The surface that the binder covers on this Knr4/Smi1-like domain-containing protein is built largely from loops, with strands and helices alongside. One loop presents a tryptophan followed by glycines, another mixes aromatic and acidic side chains, and a lysine and two arginines supply positive charge nearby.

Target sequence: MNHFSNCEKKIGRADIAKNEEELSIILPDDFISHYLQFNGGTPEKSWWADDEDFEPVEVAGFKPFIYNSHTNDDPRSLIDGCYISMLDRQVIPENLFPFANDWGGNFFCLDLDDYSIVYFATDSFDEYLTMQENHIKLQRYLTNSFSNFVNGLVTEEDLS

Starting binder, a helical miniprotein of 79 residues: LQALLDAAQAAKQGVLADLNDLQAVEDYADARLDVRIAINKFIQEDESDYSEEEIEERDRVKVEAKELYADFRREMRKR

Folding the sequences together gives this model.
């Protein structure tokens, strides 16, 4: 079991449901079950390395639904604020719901259409492409579910 | 453009002060994205109402903005 440290305060299903209603999205049960246990935080096993064509990437942290009192107040770092902010600037397509970052600020996203996990490499954004062209260029499929993503993370020692 | 580049440089200083500060990494990445979006908006603007001379001037500005951002990125990679 992959444990998360430095999580924000514990949340309930009602907190998640409020976000689902406000954003007009439906989150899968495995995603919800995870966040009921770990609201944000840093995974103990943090590396995704299950693709021979790409370098391993490190999860730097998961985005919380709600902050602890007085720990952070940046709305763009909340899971809903990040999603809204990126949609407002047309950086991501509507179906990608970012829930975590790597150390370059790129996103790990839940695909709201099929609940697969997609990496979105904002560092590779190209000013000369349309937003739609960037949406296609920047995506990389990782795995078929949130649970498989979290359980598929490995330690740095496992990479060698 | 320069004001956005100045903001990105300030955000990078937060990252350099604490390489494990996720908030600083997010701030720097977001500031860089704002610069690139501003350049993209300029490049993608509808030019149907511009004269040929205005389009040529815009093309020169597009190249200059890309070069300025590339120079900024190169300087920021230095320690």
């Amino acid at each position: 079991m992959n444990h998360f440290s430095n999580c924000e305060k514990k949340i309930g299903r009602a907190d998640i449901a409020k976000n689902e209603e406000e954003l007009s999205i439906i989150l899968p049960d495995d995603f919800i079950s995870h966040y009921l246990q770990f609201n944000g935080g840093t995974p103990e096993k943090s590396w995704w390395a299950d693709d021979e064509d790409f370098e391993p990437v490190e999860v730097a942290g998961f985005k919380p639904f709600i902050y602890n009192s007085h720990t952070n107040d940046d709305p763009r770092s909340l899971i809903d604020g990040c999603y809204i902010s990126m949609l407002d600037r047309q950086v991501i397509p509507e179906n990608l719901f970012p829930f975590a970052n790597d150390w370059g600020g790129n996103f790990f996203c839940l695909d709201l259409d099929d609940y697969s996990i997609v990496y979105f490499a904002t560092d590779s954004f190209d000013e000369y492409l349309t937003m739609q062209e960037n949406h296609i260029k920047l995506q990389r499929y990782l795995t078929n579910s949130f649970s498989n993503f979290v359980n598929g993370l490995v330690t740095e020692e496992d990479l060698s | 453009l320069q004001a956005l580049l100045d903001a990105a440089q300030a955000a990078k200083q937060g990252v350099l002060a604490d390489l494990n500060d996720l908030q600083a990494v997010e701030d720097y990445a977001d500031a860089r994205l704002d610069v690139r979006i501003a350049i993209n908006k300029f490049i993608q603007e509808d030019e149907s109402d511009y004269s040929e001379e205005e389009i040529e001037e815009r093309d020169r500005v597009k190249v200059e903005a890309k070069e300025l951002y590339a120079d900024f990125r190169r300087e920021m990679r230095k320690r």

All structures and outcomes described here are computed predictions, and none comes from an experiment.

The binder lays its second helix across this surface. Near the start of the helix, L22 and V25 rest on target W103. Binder E26 pairs with target K63, binder D30 with target R76 and R89, and binder D34 with R89 as well. Farther along, binder R36, I39, N40 and I43 meet the target loop around F125 and E127. Each mutant is made from the running best, initially this design, and compared with it.

Against the running best, the R36->H mutant roughly ties on predicted affinity. In the second helix, the arginine forms a salt bridge with target E127 and hydrogen bonds to the backbone of target D123 and F125. Histidine gives these up but still lies against F125 and E127 and hydrogen-bonds to the latter. A new salt bridge from binder D27 to target R76 may help compensate. The substitution is not kept.

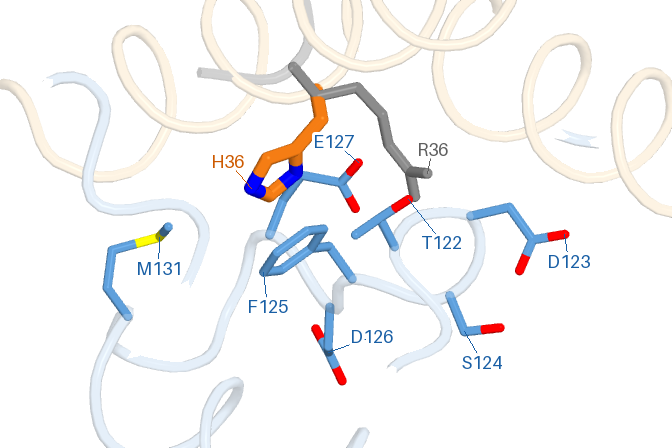
R36->H beside target D123, F125 and E127, with the old side chain in gray, the new one in orange and target residues in blue. These views use one predicted model apiece and draw its polar contacts as dashes; the text goes by what most predictions agree on, which may be fewer bonds.

With R36->D, the binder is predicted to hold the target far more firmly. Aspartate itself touches only target F125, but binder R32 gains a hydrogen bond to target T122, and binder K66 a salt bridge with target E127. A short acidic side chain may let these basic neighbours settle onto the target in a way that arginine and histidine do not. This mutant becomes the running best.

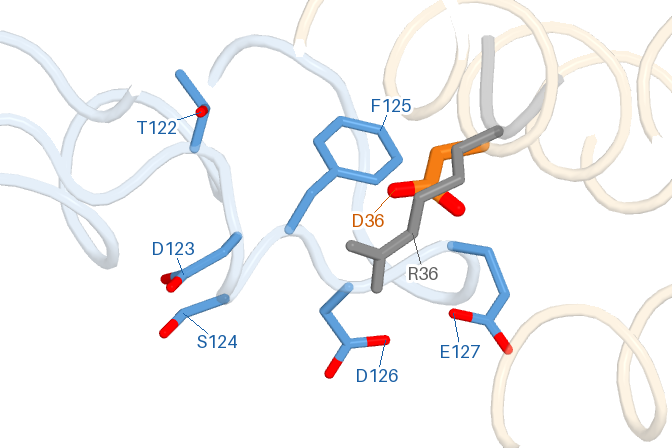
R36->D beside the target loop from T122 to E127.

The prediction for N20->V is greatly impaired binding. The asparagine, in a binder loop, only grazes target W103, whereas valine presses against it. Binder L22 loses its own contact with W103, and binder R79 its salt bridge with target E58, suggesting that the new hydrophobic contact displaces more useful ones.

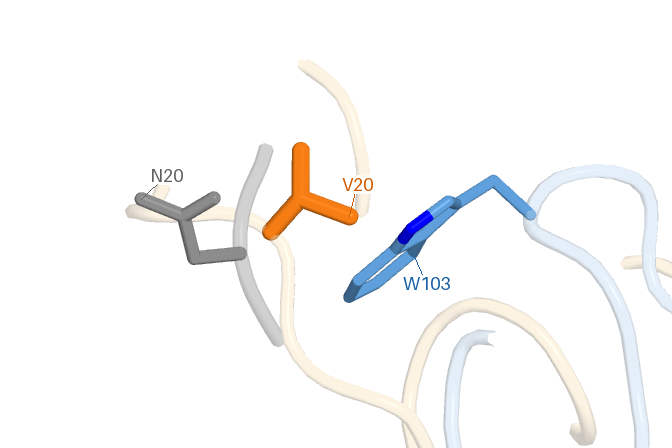
N20->V beside target W103.

If the binder undergoes R79->F, its complex with the target is expected to form less readily. The terminal arginine pairs with target E58 and leans on target W103. Phenylalanine cannot replace the charge and finds no lasting contact, even with the tryptophan, which binder L22 also ceases to touch.

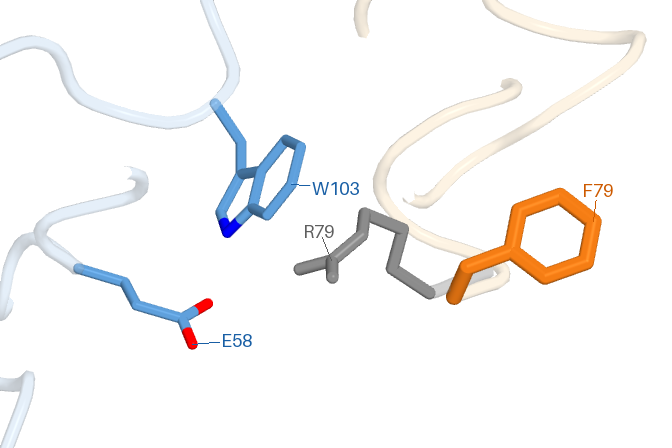
R79->F with target E58 and W103.

In this binder, R32->L sharply reduces predicted binding. From the second helix, the arginine hydrogen-bonds to target T122 and the backbone of target G104 while lying against target D123. Leucine, shorter and without side-chain donors, makes no stable contact, and new packing by binder Y69 and F72 apparently cannot make up the loss.

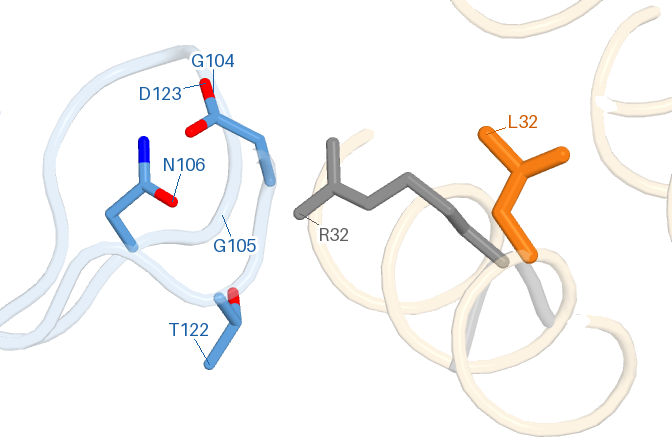
R32->L with target G104, T122 and D123.

The R32->E mutant loses to the running best on computed affinity. Glutamate is polar, but it cannot donate hydrogen bonds as arginine does, and the same contacts with target G104, T122 and D123 disappear. Its negative charge may also be unwelcome near D123.

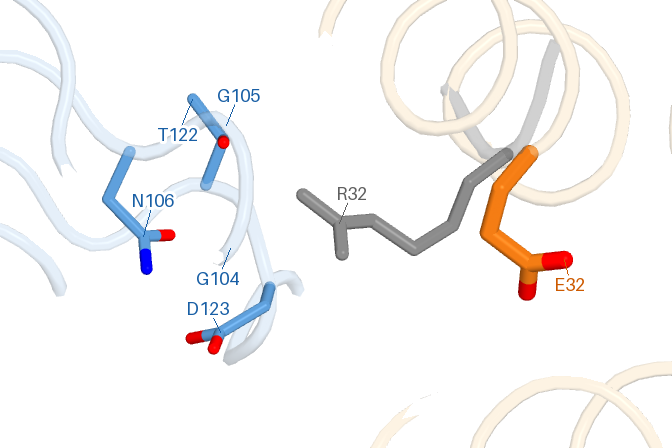
R32->E with target G104, T122 and D123.

With E26->H, the modelled binder grips the target far less firmly. This second-helix glutamate forms a salt bridge with target K63, hydrogen-bonds to target S77 and touches target N101. Histidine merely rests against S77. Being mostly uncharged, it is probably a poor partner for a lysine and a hydroxyl that together suit a carboxylate.

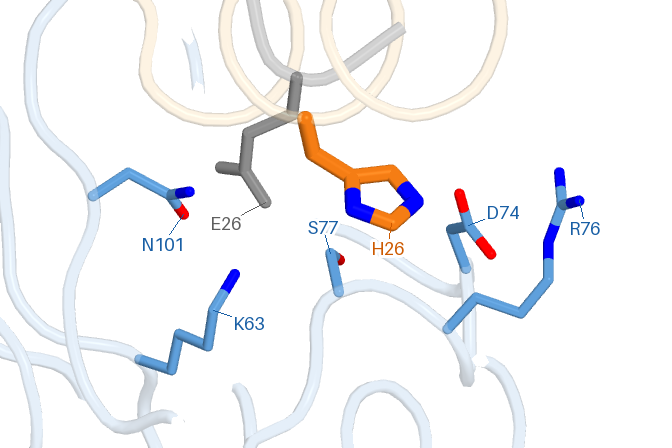
E26->H among target K63, S77 and N101.

For V25->K, the calculation gives severely impaired binding. Valine, early in the second helix, fits against target W103 and G104, while lysine retains only W103. The hydrogen bonds from binder Q23 and E26 to target S77 also go. Glycine allows a close approach to the target backbone, which a long, charged side chain plausibly obstructs.

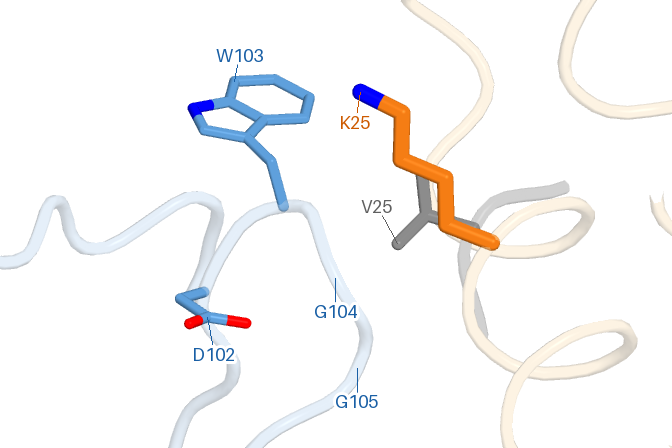
V25->K beside target W103 and G104.

After N40->I, the complex is predicted to form about as readily. Late in the second helix, asparagine lies against target F125 and E127 and hydrogen-bonds to the backbone of target E127 and L129. Isoleucine keeps the packing, loses those bonds and reaches target M131, in what looks like an even exchange of polar for nonpolar contact. The running best retains N40.

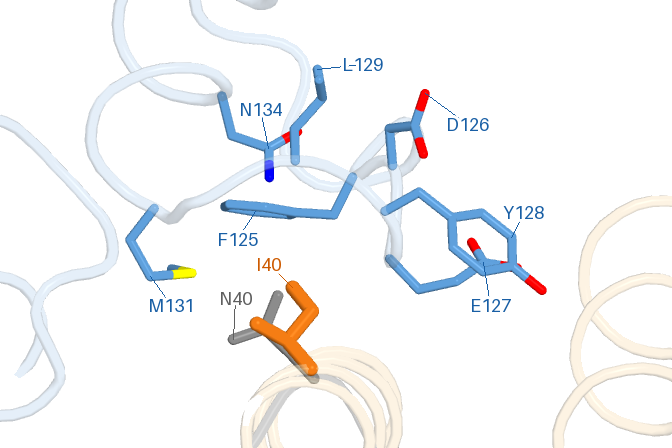
N40->I with target F125, E127, L129 and M131.

V25->H strongly reduces modelled binding. Histidine stays on target W103 and adds a hydrogen bond to its backbone, but gives up valine's contact with target G104. Binder R32 also loses its bond to target T122, and binder M76 its contact with W103. As with lysine, the larger side chain seems to spoil a close fit.

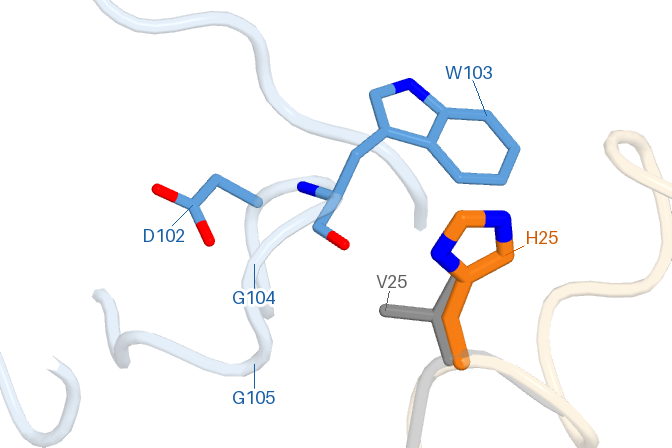
V25->H beside target W103 and G104.

Against the running best, the N40->S mutant loses on predicted affinity. Serine preserves the contacts with target F125 and E127, including the backbone hydrogen bond to E127, but drops the bond to target L129, which binder Q44 now engages. Isoleucine does without both bonds at no net cost, so serine's likely weakness is that it is too small to offer extra packing in return.

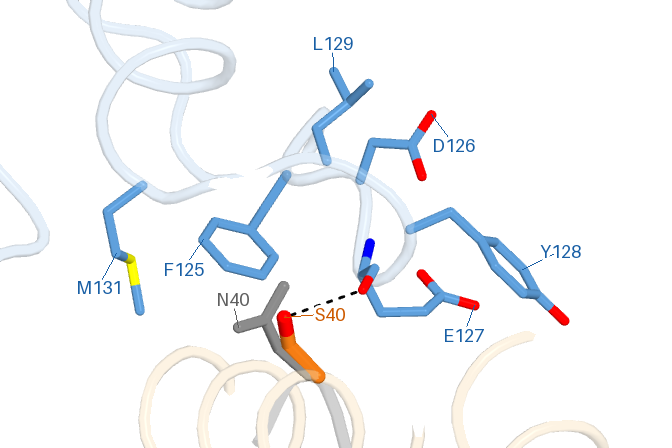
N40->S with target F125, E127 and L129.

With K12->F, the binder is expected to hold the target more firmly. Neither residue at this first-helix position makes a lasting contact with the target, but binder F72, in the third helix, now settles against target G104. Phenylalanine may adjust how the binder's helices pack together, although the contacts do not establish this. The substitution joins R36->D in the running best.

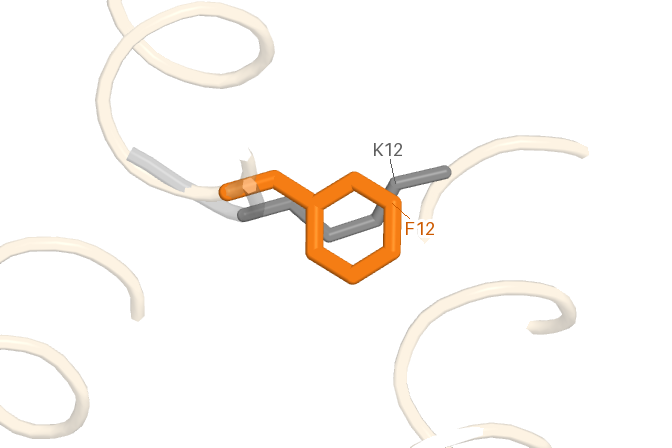
K12->F, with no target residue near enough to be drawn.

The computed result for N40->Q is essentially unaltered binding. Glutamine keeps the packing on target F125 and E127 and the hydrogen bond to the target L129 backbone, and trades the E127 backbone bond for contact with target M131. As with isoleucine, added packing appears to offset lost hydrogen bonding. The substitution is not carried forward.

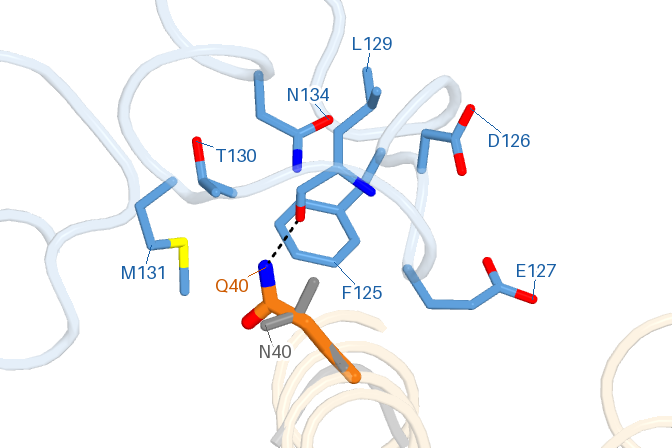
N40->Q with target F125, E127, L129 and M131.

If the binder, now carrying F12, undergoes R32->E, its complex is predicted to form far less readily. The arginine's contacts with target G104, T122 and D123 vanish again, and binder L33 also leaves target M86. A new hydrogen bond from binder Y69 to target D123 seems to be little compensation.

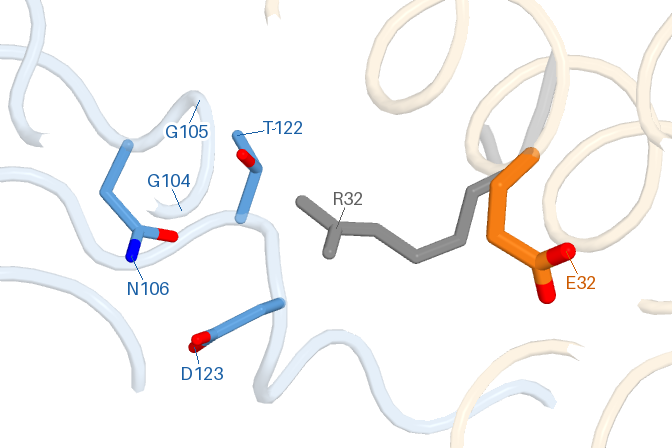
R32->E in the F12 binder, with target G104, T122 and D123.

In this binder, Y69->L greatly reduces predicted binding. Neither side chain at this third-helix position steadily touches the target. Yet binder F72 comes away from target G104, binder K62 loses its hydrogen bond to target Y128, and binder D36 sits close to the like charge of target E127. The tyrosine may therefore serve as an internal support that positions other residues.

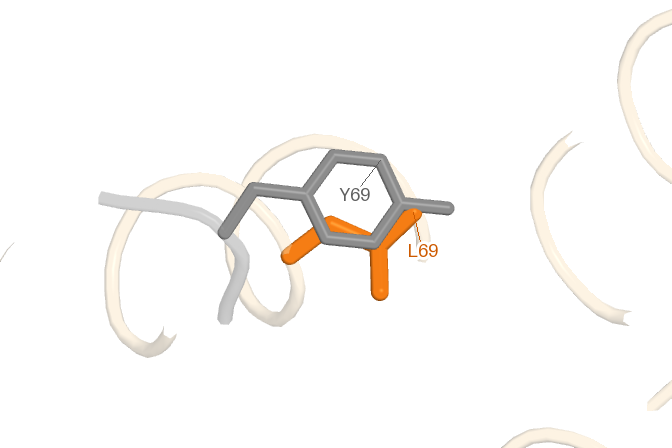
Y69->L, with the old binder laid onto the new pose and no target residue near enough to be drawn.

The K62->L mutant about ties with the running best on modelled affinity. The third-helix lysine hydrogen-bonds to target Y128, while leucine rests on neighbouring E127 instead. These contacts appear to be of similar worth, and K62 stays.

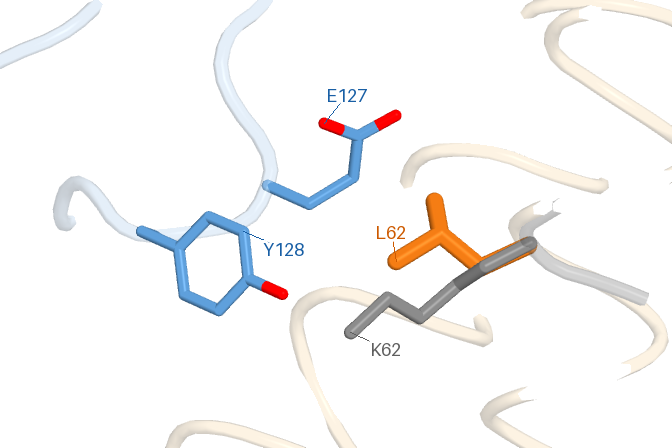
K62->L beside target E127 and Y128.

With N20->D, the binder is computed to hold the target about as firmly. Aspartate, like asparagine, only brushes target W103. Its similar shape and polarity probably preserve a loop arrangement that valine disturbs. The running best is unchanged.

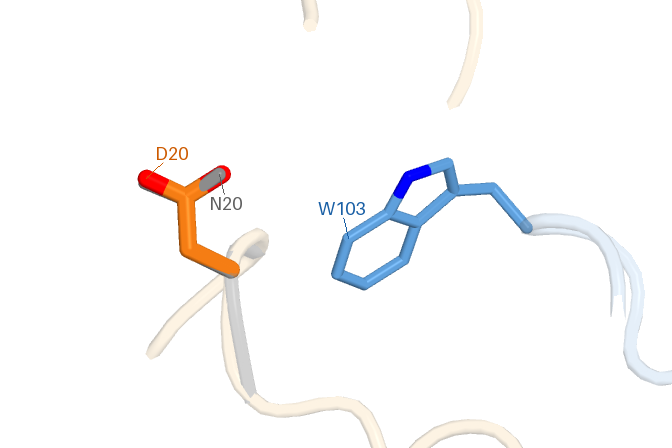
N20->D beside target W103.

The best design overall is K12->F/R36->D, which is predicted to bind far better than the starting design and has a confidently modelled interface.

Final sequence: LQALLDAAQAAFQGVLADLNDLQAVEDYADARLDVDIAINKFIQEDESDYSEEEIEERDRVKVEAKELYADFRREMRKR

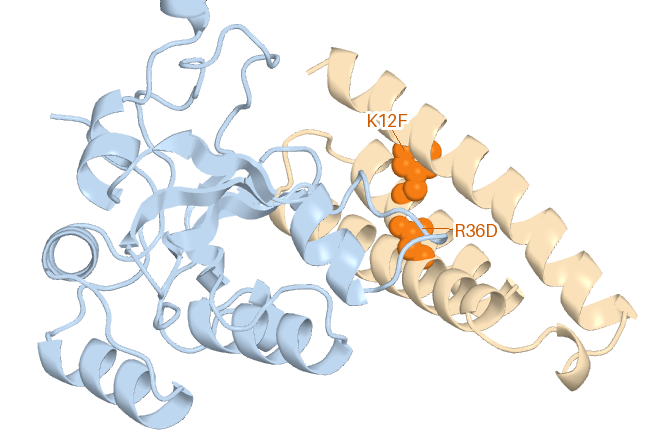
The final complex, with the target in pale blue, the binder in pale orange and the side chains of K12->F/R36->D as orange spheres.

Against this target, the predictions favor an interface carried by the binder's second helix. Position 25 is best served by compact, nonpolar valine against target W103 and G104, position 26 by a carboxylate for target K63 and S77, and position 32 by arginine reaching target G104 and T122. At position 36, short, acidic aspartate outperforms arginine and histidine despite touching less of the target. Binder D30 and D34 face the target's arginines, and binder L22, L33 and I37 provide nonpolar packing, although none of these is tested by substitution. Outside this helix, the predictions favor arginine at 79 for target E58, and aromatic residues at 12 and 69, which seem to act indirectly.

There is latitude at binder position 40 for asparagine, glutamine or isoleucine, at 62 for lysine or leucine, and at 20 for asparagine or aspartate. The predictions argue against long or bulky side chains at 25, serine at 40, leucine at 69, valine at 20 beside target W103, and giving up the charged side chains of binder E26, R32 or R79.